A surface that mixes exposed leucines with histidines, a glutamine and oppositely charged side chains poses a chemical problem: a binder must cover the greasy parts without burying polar groups unpaired. Here that surface was a patch of helices and loops on the DAGKc domain of human diacylglycerol kinase theta, and the binder was an antibody Fv.

Target sequence: PDSCPLLVFVNPKSGGLKGRDLLCSFRKLLNPHQVFDLTNGGPLPGLHLFSQVPCFRVLVCGGDGTVGWVLGALEETRYRLACPEPSVAILPLGTGNDLGRVLRWGAGYSGEDPFSVLLSVDEADAVLMDRWTILLDA

Starting design: VH: EVQLVQSGAEVKKPGSSVKVSCKASGYTFDEGNMHWVRQAPGQGLEWIGEIQPFFGLGNYNQKFKDRATLTVDKSTSTAYMELSSLRSEDTAVYYCARDSVSDYYIHVMDIWGQGTLVTVSS VL: DIQMTQSPSSVSASVGDRVTITCKASQGVRKRLAWYQQKPGKSPKLLIYATGNRASGVPSRFSDSGSGTDFTLTISSLQPEDFATYFCQQSLGREITFGGGTKVEIK

A model of the two together, with the target as the first chain:
């Protein structure tokens, strides 16, 4: 049912204006408290808000550096989270999106309908976490 | 100005329950966890638990998990701590305290309520 | 959960003295340790967080150090308003725990 809400992180500086537009669009489609602007305090405010949620999913919108930032924050906070290993999906917005290409998004975000992106995330599975971890170590 | 104002002192009999309120003002109530901490006379601080007001979900010290219930009323920006099956050793000052929102990394209590004395006498 | 052992339980000191309080964690807490001051009849007040970060308005005579399991709070020159009880707190674990407290009294 609705026991696994989505936490969205967007780097509005990624992909030129794409990040900023996407931030606005997701805030219209989701509860605004679930969508976080990474330039405003990074990923920790969102993880703190979700700290006691027993199951949630994460969507990261940005480049490889942004994804690394969010994954690092997850590792730093895992002992405090009720859901220590949430599934993570990536929407690539930058030019160095090798991880996004491996994990599902091809060459990057090209302005697709935000509603279609949310539907794709809803269907994602935990396999993305394992592949992301391998690529970050490289 | 950020403030946490608690309900007044209570005297209870063993076996009963107490519900302490903590009204928050001066910040966005939904964004920070609210902690509850108690202090028996002449003793140290003991963490009871915390609640995230946006989701209404709590995290409890295992010692209190079966007897303590943390809730919020978002419409009044008020947190509540209920402790059931009271014993004389539950006599203490009960504090609410806001988790710091300026540094989410470290989870510290930067604003405290004035405390509520709960006396349990047999 | 993570046990915090604080020593001494009390110390008698004079104005101007250097006072050192220790806090030992049962397992590593990185730098996720905070110090609180509590005066009689008052609520605790945050002094230092994340090891090395003084809260707003806290005088520079308060400092701390440590990482992992062993931490200290130092008052470099004790003032009359510093006679109080001091508590450490860790926040690395799922459950928050406090040290037993150190009462700083007038000699």
């Amino acid at each position: 049912p609705d026991s696994c809400p989505l936490l969205v992180f967007v780097n509005p500086k990624s992909g030129g204006l794409k990040g900023r537009d996407l931030l606005c669009s997701f805030r219209k489609l989701l509860n605004p408290h679930q969508v976080f602007d990474l330039t405003n305090g990074g990923p920790l405010p969102g993880l703190h808000l979700f700290s006691q949620v027993p199951c949630f999913r994460v969507l990261v919108c940005g480049g490889d550096g942004t994804v690394g930032w969010v994954l690092g924050a997850l590792e730093e906070t895992r002992y405090r989270l009720a859901c220590p290993e949430p599934s993570v999906a990536i929407l690539p917005l930058g030019t160095g999106n090798d991880l996004g290409r491996v994990l599902r998004w091809g060459a990057g975000y090209s302005g697709e309908d935000p509603f279609s992106v949310l539907l794709s995330v809803d269907e994602a599975d935990a396999v993305l976490m394992d592949r992301w971890t391998i690529l970050l170590d490289a | 100005e950020v403030q946490l104002v608690q309900s007044g002192a209570e005297v209870k009999k063993p076996g009963s329950s107490v519900k302490v309120s903590c009204k928050a003002s001066g910040y966005t109530f939904d964004e920070g966890n609210m902690h509850w901490v108690r202090q028996a006379p002449g003793q140290g601080l003991e963490w009871i638990g915390e609640i995230q007001p946006f989701f209404g979900l709590g995290n409890y010290n295992q010692k209190f998990k079966d007897r303590a219930t943390l809730t919020v009323d978002k419409s009044t920006s008020t947190a509540y701590m209920e402790l059931s099956s009271l014993r004389s050793e539950d006599t203490a000052v009960y504090y609410c305290a806001r988790d710091s929102v300026s540094d989410y990394y470290i989870h510290v209590m930067d604003i405290w309520g004035q405390g509520t004395l709960v006396t349990v006498s047999s | 959960d993570i046990q915090m052992t604080q020593s001494p339980s009390s110390v008698s000191a004079s104005v101007g003295d250097r006072v050192t309080i220790t806090c030992k964690a049962s397992q590593g807490v990185r730098k996720r340790l905070a110090w609180y001051q509590q005066k009689p009849g008052k609520s605790p007040k945050l002094l230092i967080y994340a090891t090395g970060n003084r809260a707003s308005g806290v005088p520079s005579r308060f400092s701390d150090s440590g990482s992992g399991t062993d931490f200290t709070l130092t008052i470099s020159s004790l003032q009359p308003e510093d006679f109080a009880t001091y508590f450490c707190q860790q926040s690395l674990g799922r459950e928050i725990t406090f040290g037993g407290g150190t009462k700083v009294e007038i000699k």

Every structure and every effect on binding was a computational judgment, not a measurement. H: and L: mark the binder's heavy and light chains, and residues without a prefix belong to the target. Numbering runs sequentially along each chain, without an antibody scheme. Each mutant was built on the template, meaning the best design up to that point.

As a variant of the starting template, H:p.Asp99Gln in CDR-H3 was predicted to be a weaker binder. The aspartate had rested against His48. The mutant could not be placed reliably on the target, so a preference for a short acid beside this histidine was only an inference.

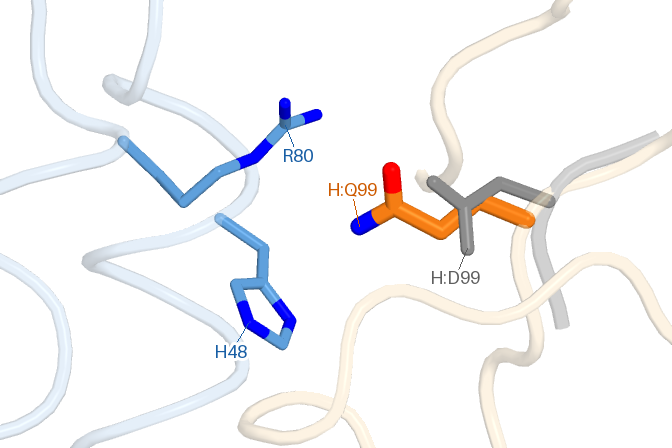
H:p.Asp99Gln is shown near His48 and Arg80, with the old side chain gray, the new one orange and target residues blue. The close-ups each come from a single predicted structure, whose polar contacts are dashed; the text goes by what most predictions agree on, which may be fewer bonds.

The L:p.Arg30Tyr variant lost predicted affinity. This CDR-L1 arginine had formed a salt bridge with Glu76, which a neutral tyrosine cannot reproduce. Losing the charge pair was a plausible cause, although the mutant's position on the target was too uncertain to confirm it.

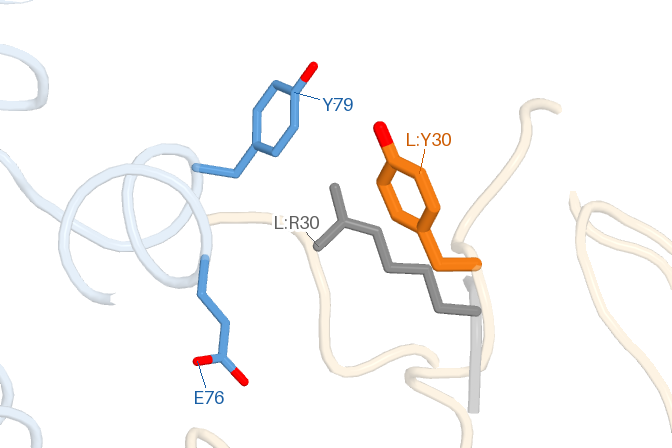
L:p.Arg30Tyr is shown with Glu76 and Tyr79.

The L:p.Gly93Asn mutant, in CDR-L3, was modelled as the stronger binder and became the template. Asparagine, like glycine, only grazed Tyr79 and Arg80. Elsewhere, H:Asn33 and H:Asp99 left His48, and H:Glu50 lost its salt bridge to Arg80, so the contacts did not explain the gain.

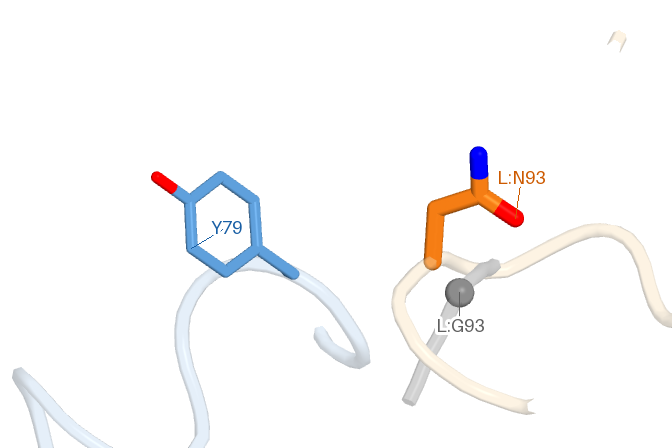
L:p.Gly93Asn is shown beside Tyr79.

As a result of H:p.Gln52Thr, H:p.Tyr104Asn and the reversion L:p.Asn93Gly, predicted affinity was lost. In CDR-H2, threonine kept Leu49 but no longer reached the target's Gln52, while in CDR-H3 asparagine merely brushed Leu44, where tyrosine had packed. The glycine backbone hydrogen-bonded to Arg80, and the heavy-chain contacts with His48 and Arg80 returned. Reduced packing or undoing the previous gain could each have been responsible.

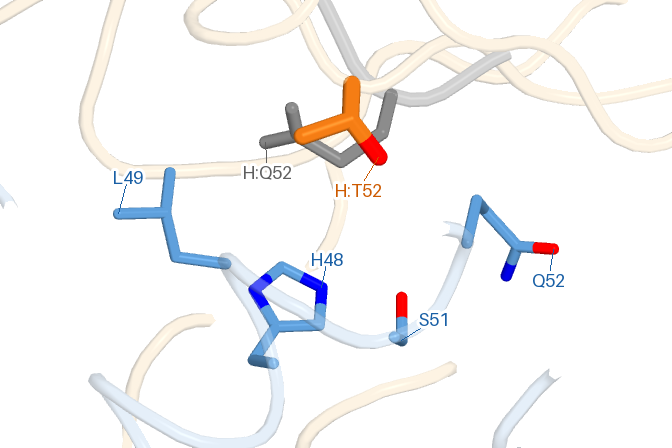
H:p.Gln52Thr is shown with the target's His48, Leu49, Ser51 and Gln52.

H:p.Glu31Asn in CDR-H1 appeared slightly beneficial to modelled binding and was carried forward. Glutamate had made no lasting contact, whereas asparagine lightly touched His33 and Leu49. A neutral amide may have been easier to accommodate beside a leucine than a charge.

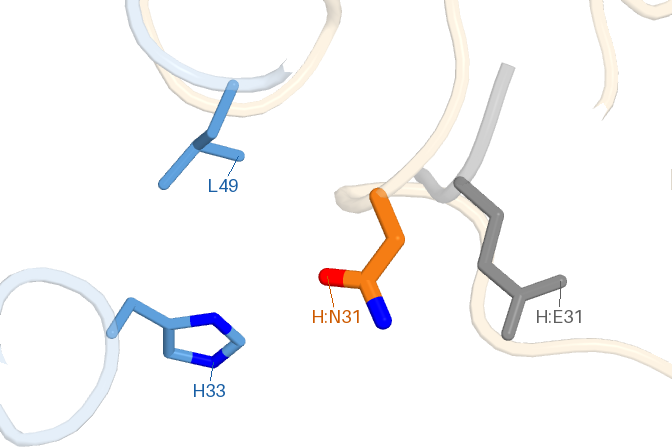
H:p.Glu31Asn is shown near His33 and Leu49.

The mutant combining L:p.Arg32Gln and L:p.Arg94Gln was expected to bind far more weakly than the template. In CDR-L1, L:Arg32 had held Glu76 through a salt bridge and a hydrogen bond to its backbone, despite lying near the like charge of Arg80. In CDR-L3, L:Arg94 had hydrogen-bonded to Gln52 and lain against Arg80 and Ala82. No dependable complex emerged, and the cost could not be divided between the mutations.

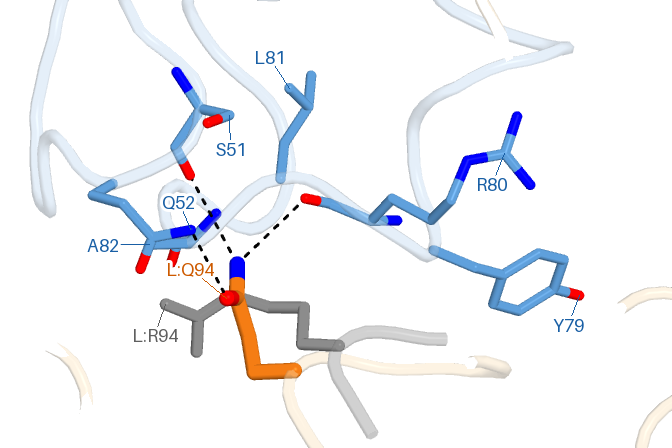
L:p.Arg94Gln is shown with Gln52, Tyr79, Arg80 and Ala82.

As a variant of the template, L:p.Leu92Val with L:p.Arg94Gln was computed to be a far weaker binder. Again the binding geometry was unresolved. L:Leu92 had only skimmed Arg80, so suspicion fell on the mutation shared with the previous mutant: glutamine lacks arginine's reach and charge. It was never tested alone, however.

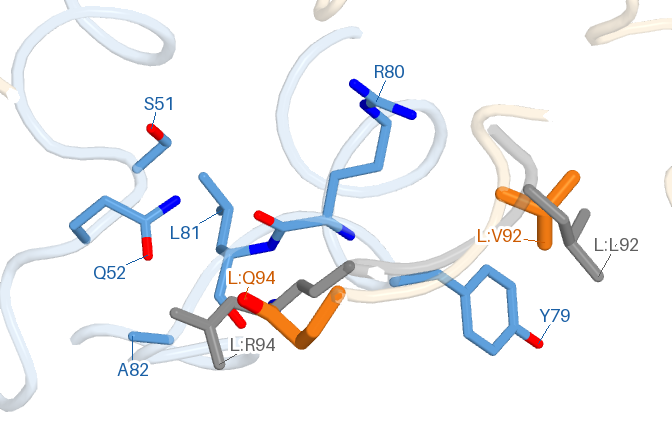
L:p.Leu92Val and L:p.Arg94Gln are shown with Gln52, Tyr79, Arg80 and Ala82.

The L:p.Asn93His variant lost modelled affinity. Histidine packed against Tyr79 more closely than asparagine had, H:Val101 met His48, and H:Tyr105 gained hydrogen bonds to Glu76 and Arg80. In exchange, H:Tyr104 left Leu44 and L:Arg32 released the Glu76 backbone. These trades gave no clear explanation, a reminder that added contacts need not improve a design.

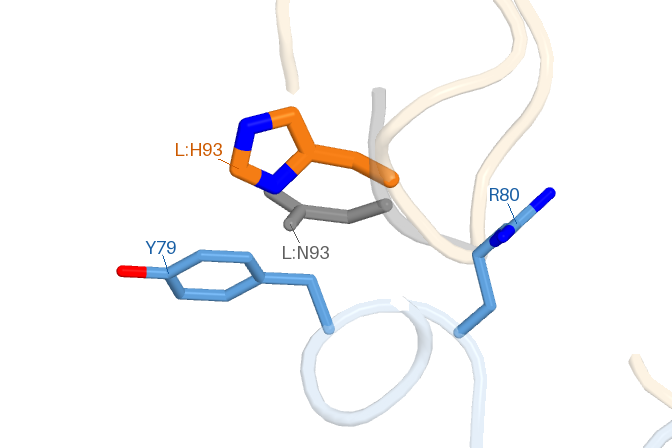
L:p.Asn93His is shown beside Tyr79 and Arg80.

Built from the same template, H:p.Asn59Thr was by far the weaker binder in the prediction. This CDR-H2 asparagine had made only glancing contact with Gln52, too little to explain the loss, and the mutant had no trustworthy placement. Threonine branches close to the backbone and might have disturbed the local shape.

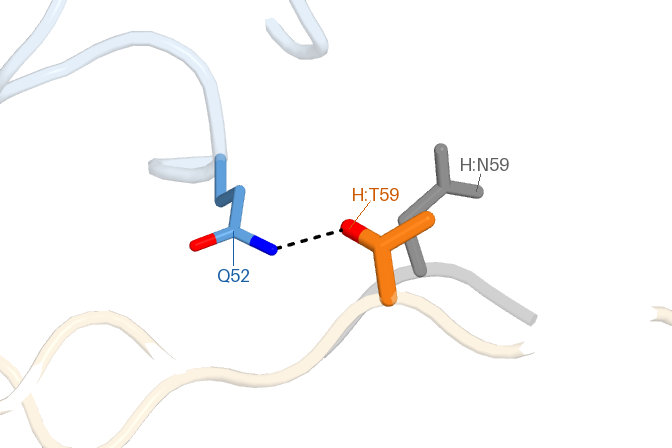
H:p.Asn59Thr is shown near the target's Gln52.

With H:p.Asn31Ile and L:p.Arg30Met, predicted affinity was essentially neither gained nor lost, and the template stayed. Isoleucine settled against Leu49, and the H:Asn33 backbone hydrogen-bonded to His48. L:Arg30, which by now lay against Tyr79 instead of pairing with Glu76, gave way to a methionine with no stable contact. A gain on one chain may have offset a loss on the other.

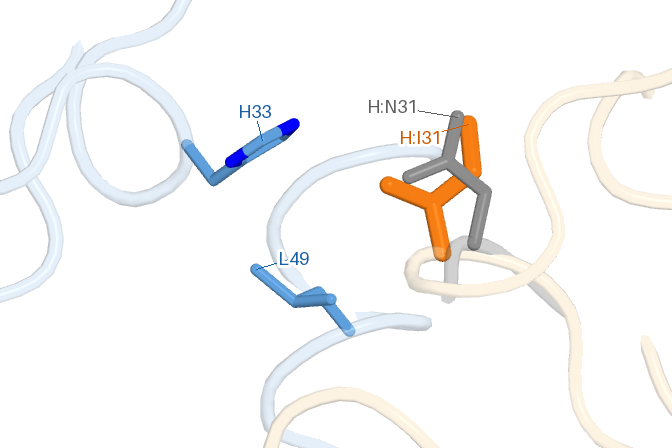
H:p.Asn31Ile is shown with His33 and Leu49.

Together, H:p.Leu57Thr, H:p.Val101Tyr and L:p.Arg32Glu appeared detrimental to computed binding. Much of the local chemistry looked reasonable: the CDR-H3 tyrosine reached His48 and Leu49 from a previously idle position, and glutamate exchanged the Glu76 salt bridge for one with Arg80. Yet the CDR-H2 threonine, while hydrogen-bonding to the Gln52 backbone, gave up Val53. H:Phe54 also left Leu49, and H:Tyr104 left Leu44. Lost hydrophobic packing may have outweighed new polar bonds, which must compete with water.

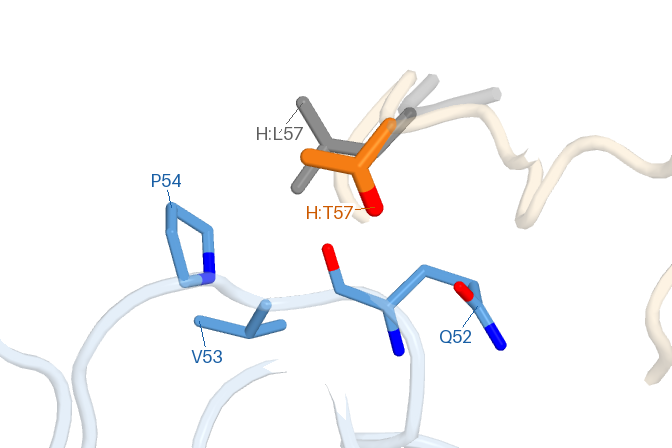
H:p.Leu57Thr is shown with the target's Gln52, Val53 and Pro54.

The mutant carrying H:p.Asp103Glu and L:p.Leu92Tyr was predicted to bind more strongly than the template and replaced it. Where leucine had grazed Arg80, the CDR-L3 tyrosine packed against Tyr79, and L:Arg94 gained a backbone-to-backbone hydrogen bond with that same residue. The CDR-H3 acid remained marginal near Leu44, and H:Tyr104 lost its packing there. The aromatic pairing seemed the likelier contributor, though it was not isolated.

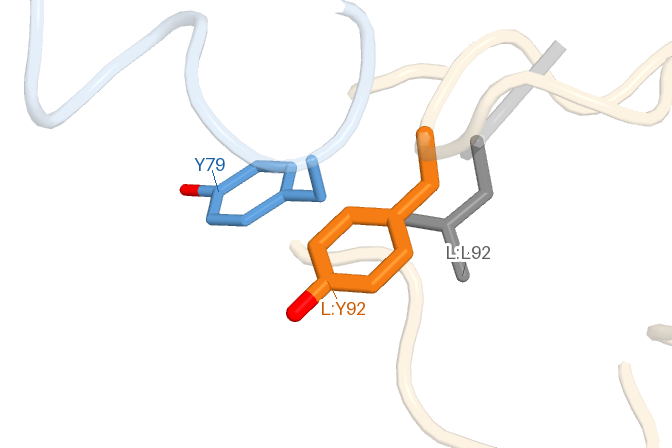
L:p.Leu92Tyr is shown beside Tyr79.

As a variant of this new template, H:p.Asn33Phe was modelled as a weaker binder. The CDR-H1 asparagine had hydrogen-bonded to Ser51, whereas the ring pressed against His48, Leu49 and Gln52. Although H:Glu50 regained Arg80, both H:Phe54 and H:Phe55 lost Leu49, and L:Arg32 lost its salt bridge. The added bulk perhaps displaced neighbours that had already fitted well.

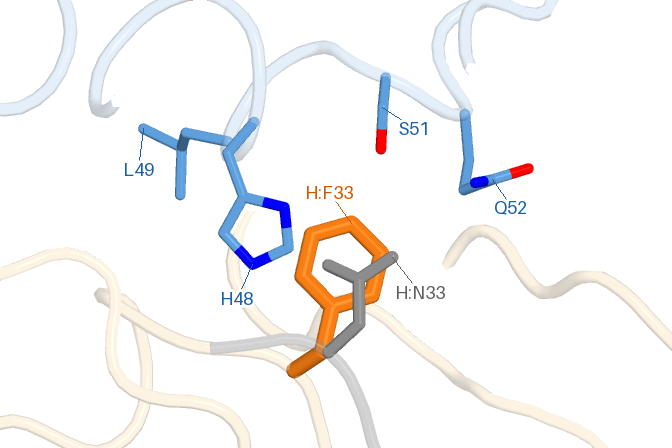
H:p.Asn33Phe is shown with the target's His48, Leu49, Ser51 and Gln52.

The variant with H:p.Thr28Asp and H:p.Ile106Phe gained predicted affinity, and both mutations were kept. In CDR-H1, aspartate hydrogen-bonded to His33, where threonine had had no steady partner. In CDR-H3, isoleucine had packed only against His48, while phenylalanine spanned His48, Thr77 and Arg80 and bonded to Arg80 through its backbone. H:Asp99 also gained a hydrogen bond to His48. A flat ring suits histidine and arginine side chains, but either mutation could have supplied the benefit.

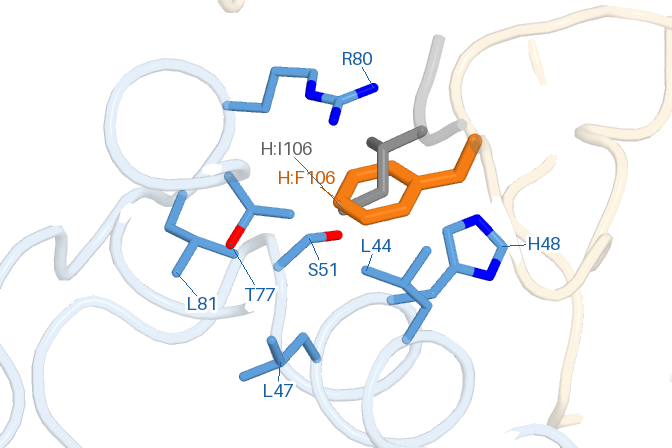
H:p.Ile106Phe is shown among residues including His48, Thr77 and Arg80.

Built on that template, H:p.Asp30Phe was computed to be neither appreciably stronger nor weaker, and was not retained. The CDR-H1 aspartate had skimmed His33 and Leu49, and the ring packed against His33. Arg80 gained hydrogen bonds with H:His107 and the L:Ser91 backbone but lost its packing with L:Arg32. This peripheral position seemed tolerant of very different chemistry.

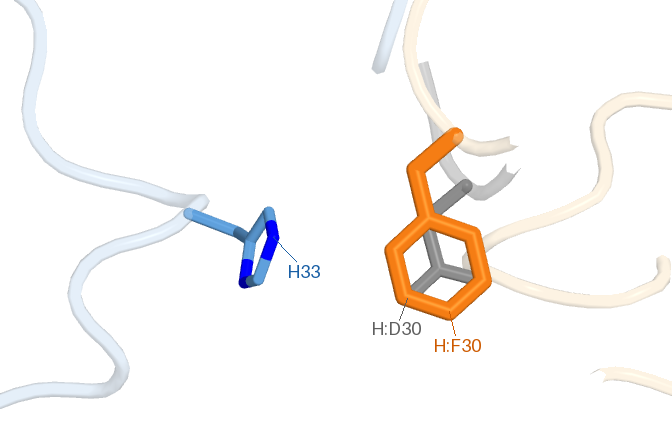
H:p.Asp30Phe is shown beside His33.

As a result of H:p.Gly32Tyr, L:p.Arg32Trp and L:p.Ser91Ala, predicted affinity was gained, and all were adopted. Tryptophan gave up arginine's bonds to Glu76 but stayed against Arg80, replacing a like-charge neighbour with an aromatic one. In CDR-L3, the alanine backbone hydrogen-bonded to Arg80, which serine had only brushed. The CDR-H1 tyrosine, like glycine, scarcely reached His48. A better environment for Arg80 was a plausible cause, but removing the positive charge was no guarantee, since the earlier mutants containing L:Gln32 or L:Glu32 had fared worse.

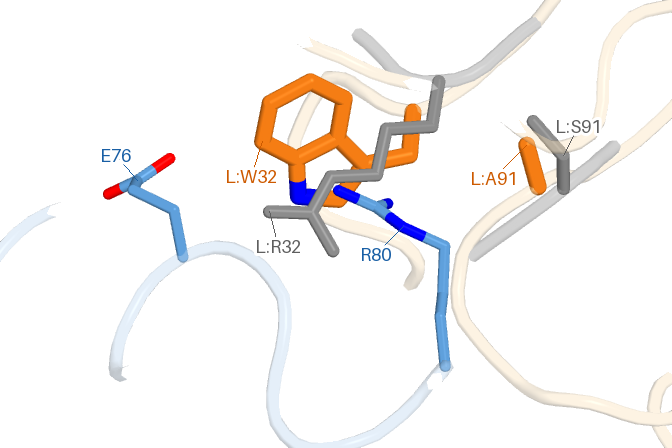
L:p.Arg32Trp and L:p.Ser91Ala are shown with Glu76 and Arg80.

This mutant was the best design overall, with a confidently modelled interface and far better predicted binding than the start. It carried H:p.Thr28Asp, H:p.Glu31Asn, H:p.Gly32Tyr, H:p.Asp103Glu, H:p.Ile106Phe, L:p.Arg32Trp, L:p.Ser91Ala, L:p.Leu92Tyr and L:p.Gly93Asn.

Final design: VH: EVQLVQSGAEVKKPGSSVKVSCKASGYDFDNYNMHWVRQAPGQGLEWIGEIQPFFGLGNYNQKFKDRATLTVDKSTSTAYMELSSLRSEDTAVYYCARDSVSEYYFHVMDIWGQGTLVTVSS VL: DIQMTQSPSSVSASVGDRVTITCKASQGVRKWLAWYQQKPGKSPKLLIYATGNRASGVPSRFSDSGSGTDFTLTISSLQPEDFATYFCQQAYNREITFGGGTKVEIK

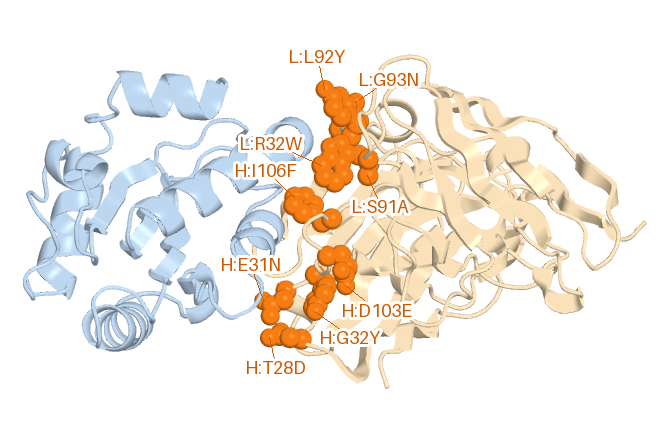
The final complex is shown with the target pale blue, the binder pale orange and side chains that differ from the start as orange spheres.

The predictions favored a binder that covered the target's hydrophobic residues, with H:Phe54, H:Phe55 and H:Leu57 over the patch of Leu49, Phe50 and Val53, and H:Val101 against Leu44 and Pro45. They also favored designs with aromatic side chains around Tyr79 and Arg80, namely H:Phe106, L:Trp32 and L:Tyr92 alongside the original H:His107, although each new ring arrived with other mutations. The long side chain of L:Arg94 linked Gln52 to the stretch from Tyr79 to Ala82, while the salt bridge to Glu76 was ultimately dispensable.

Small polar residues were preferred at H:Asn33 and H:Asp99, facing Ser51 and His48, and for less clear reasons at H:Asn59 and L:Asn93. The predictions argued against replacing these with bulkier or branched side chains, shortening L:Arg94, or accepting new polar bonds at the expense of established packing on Leu49 and Val53.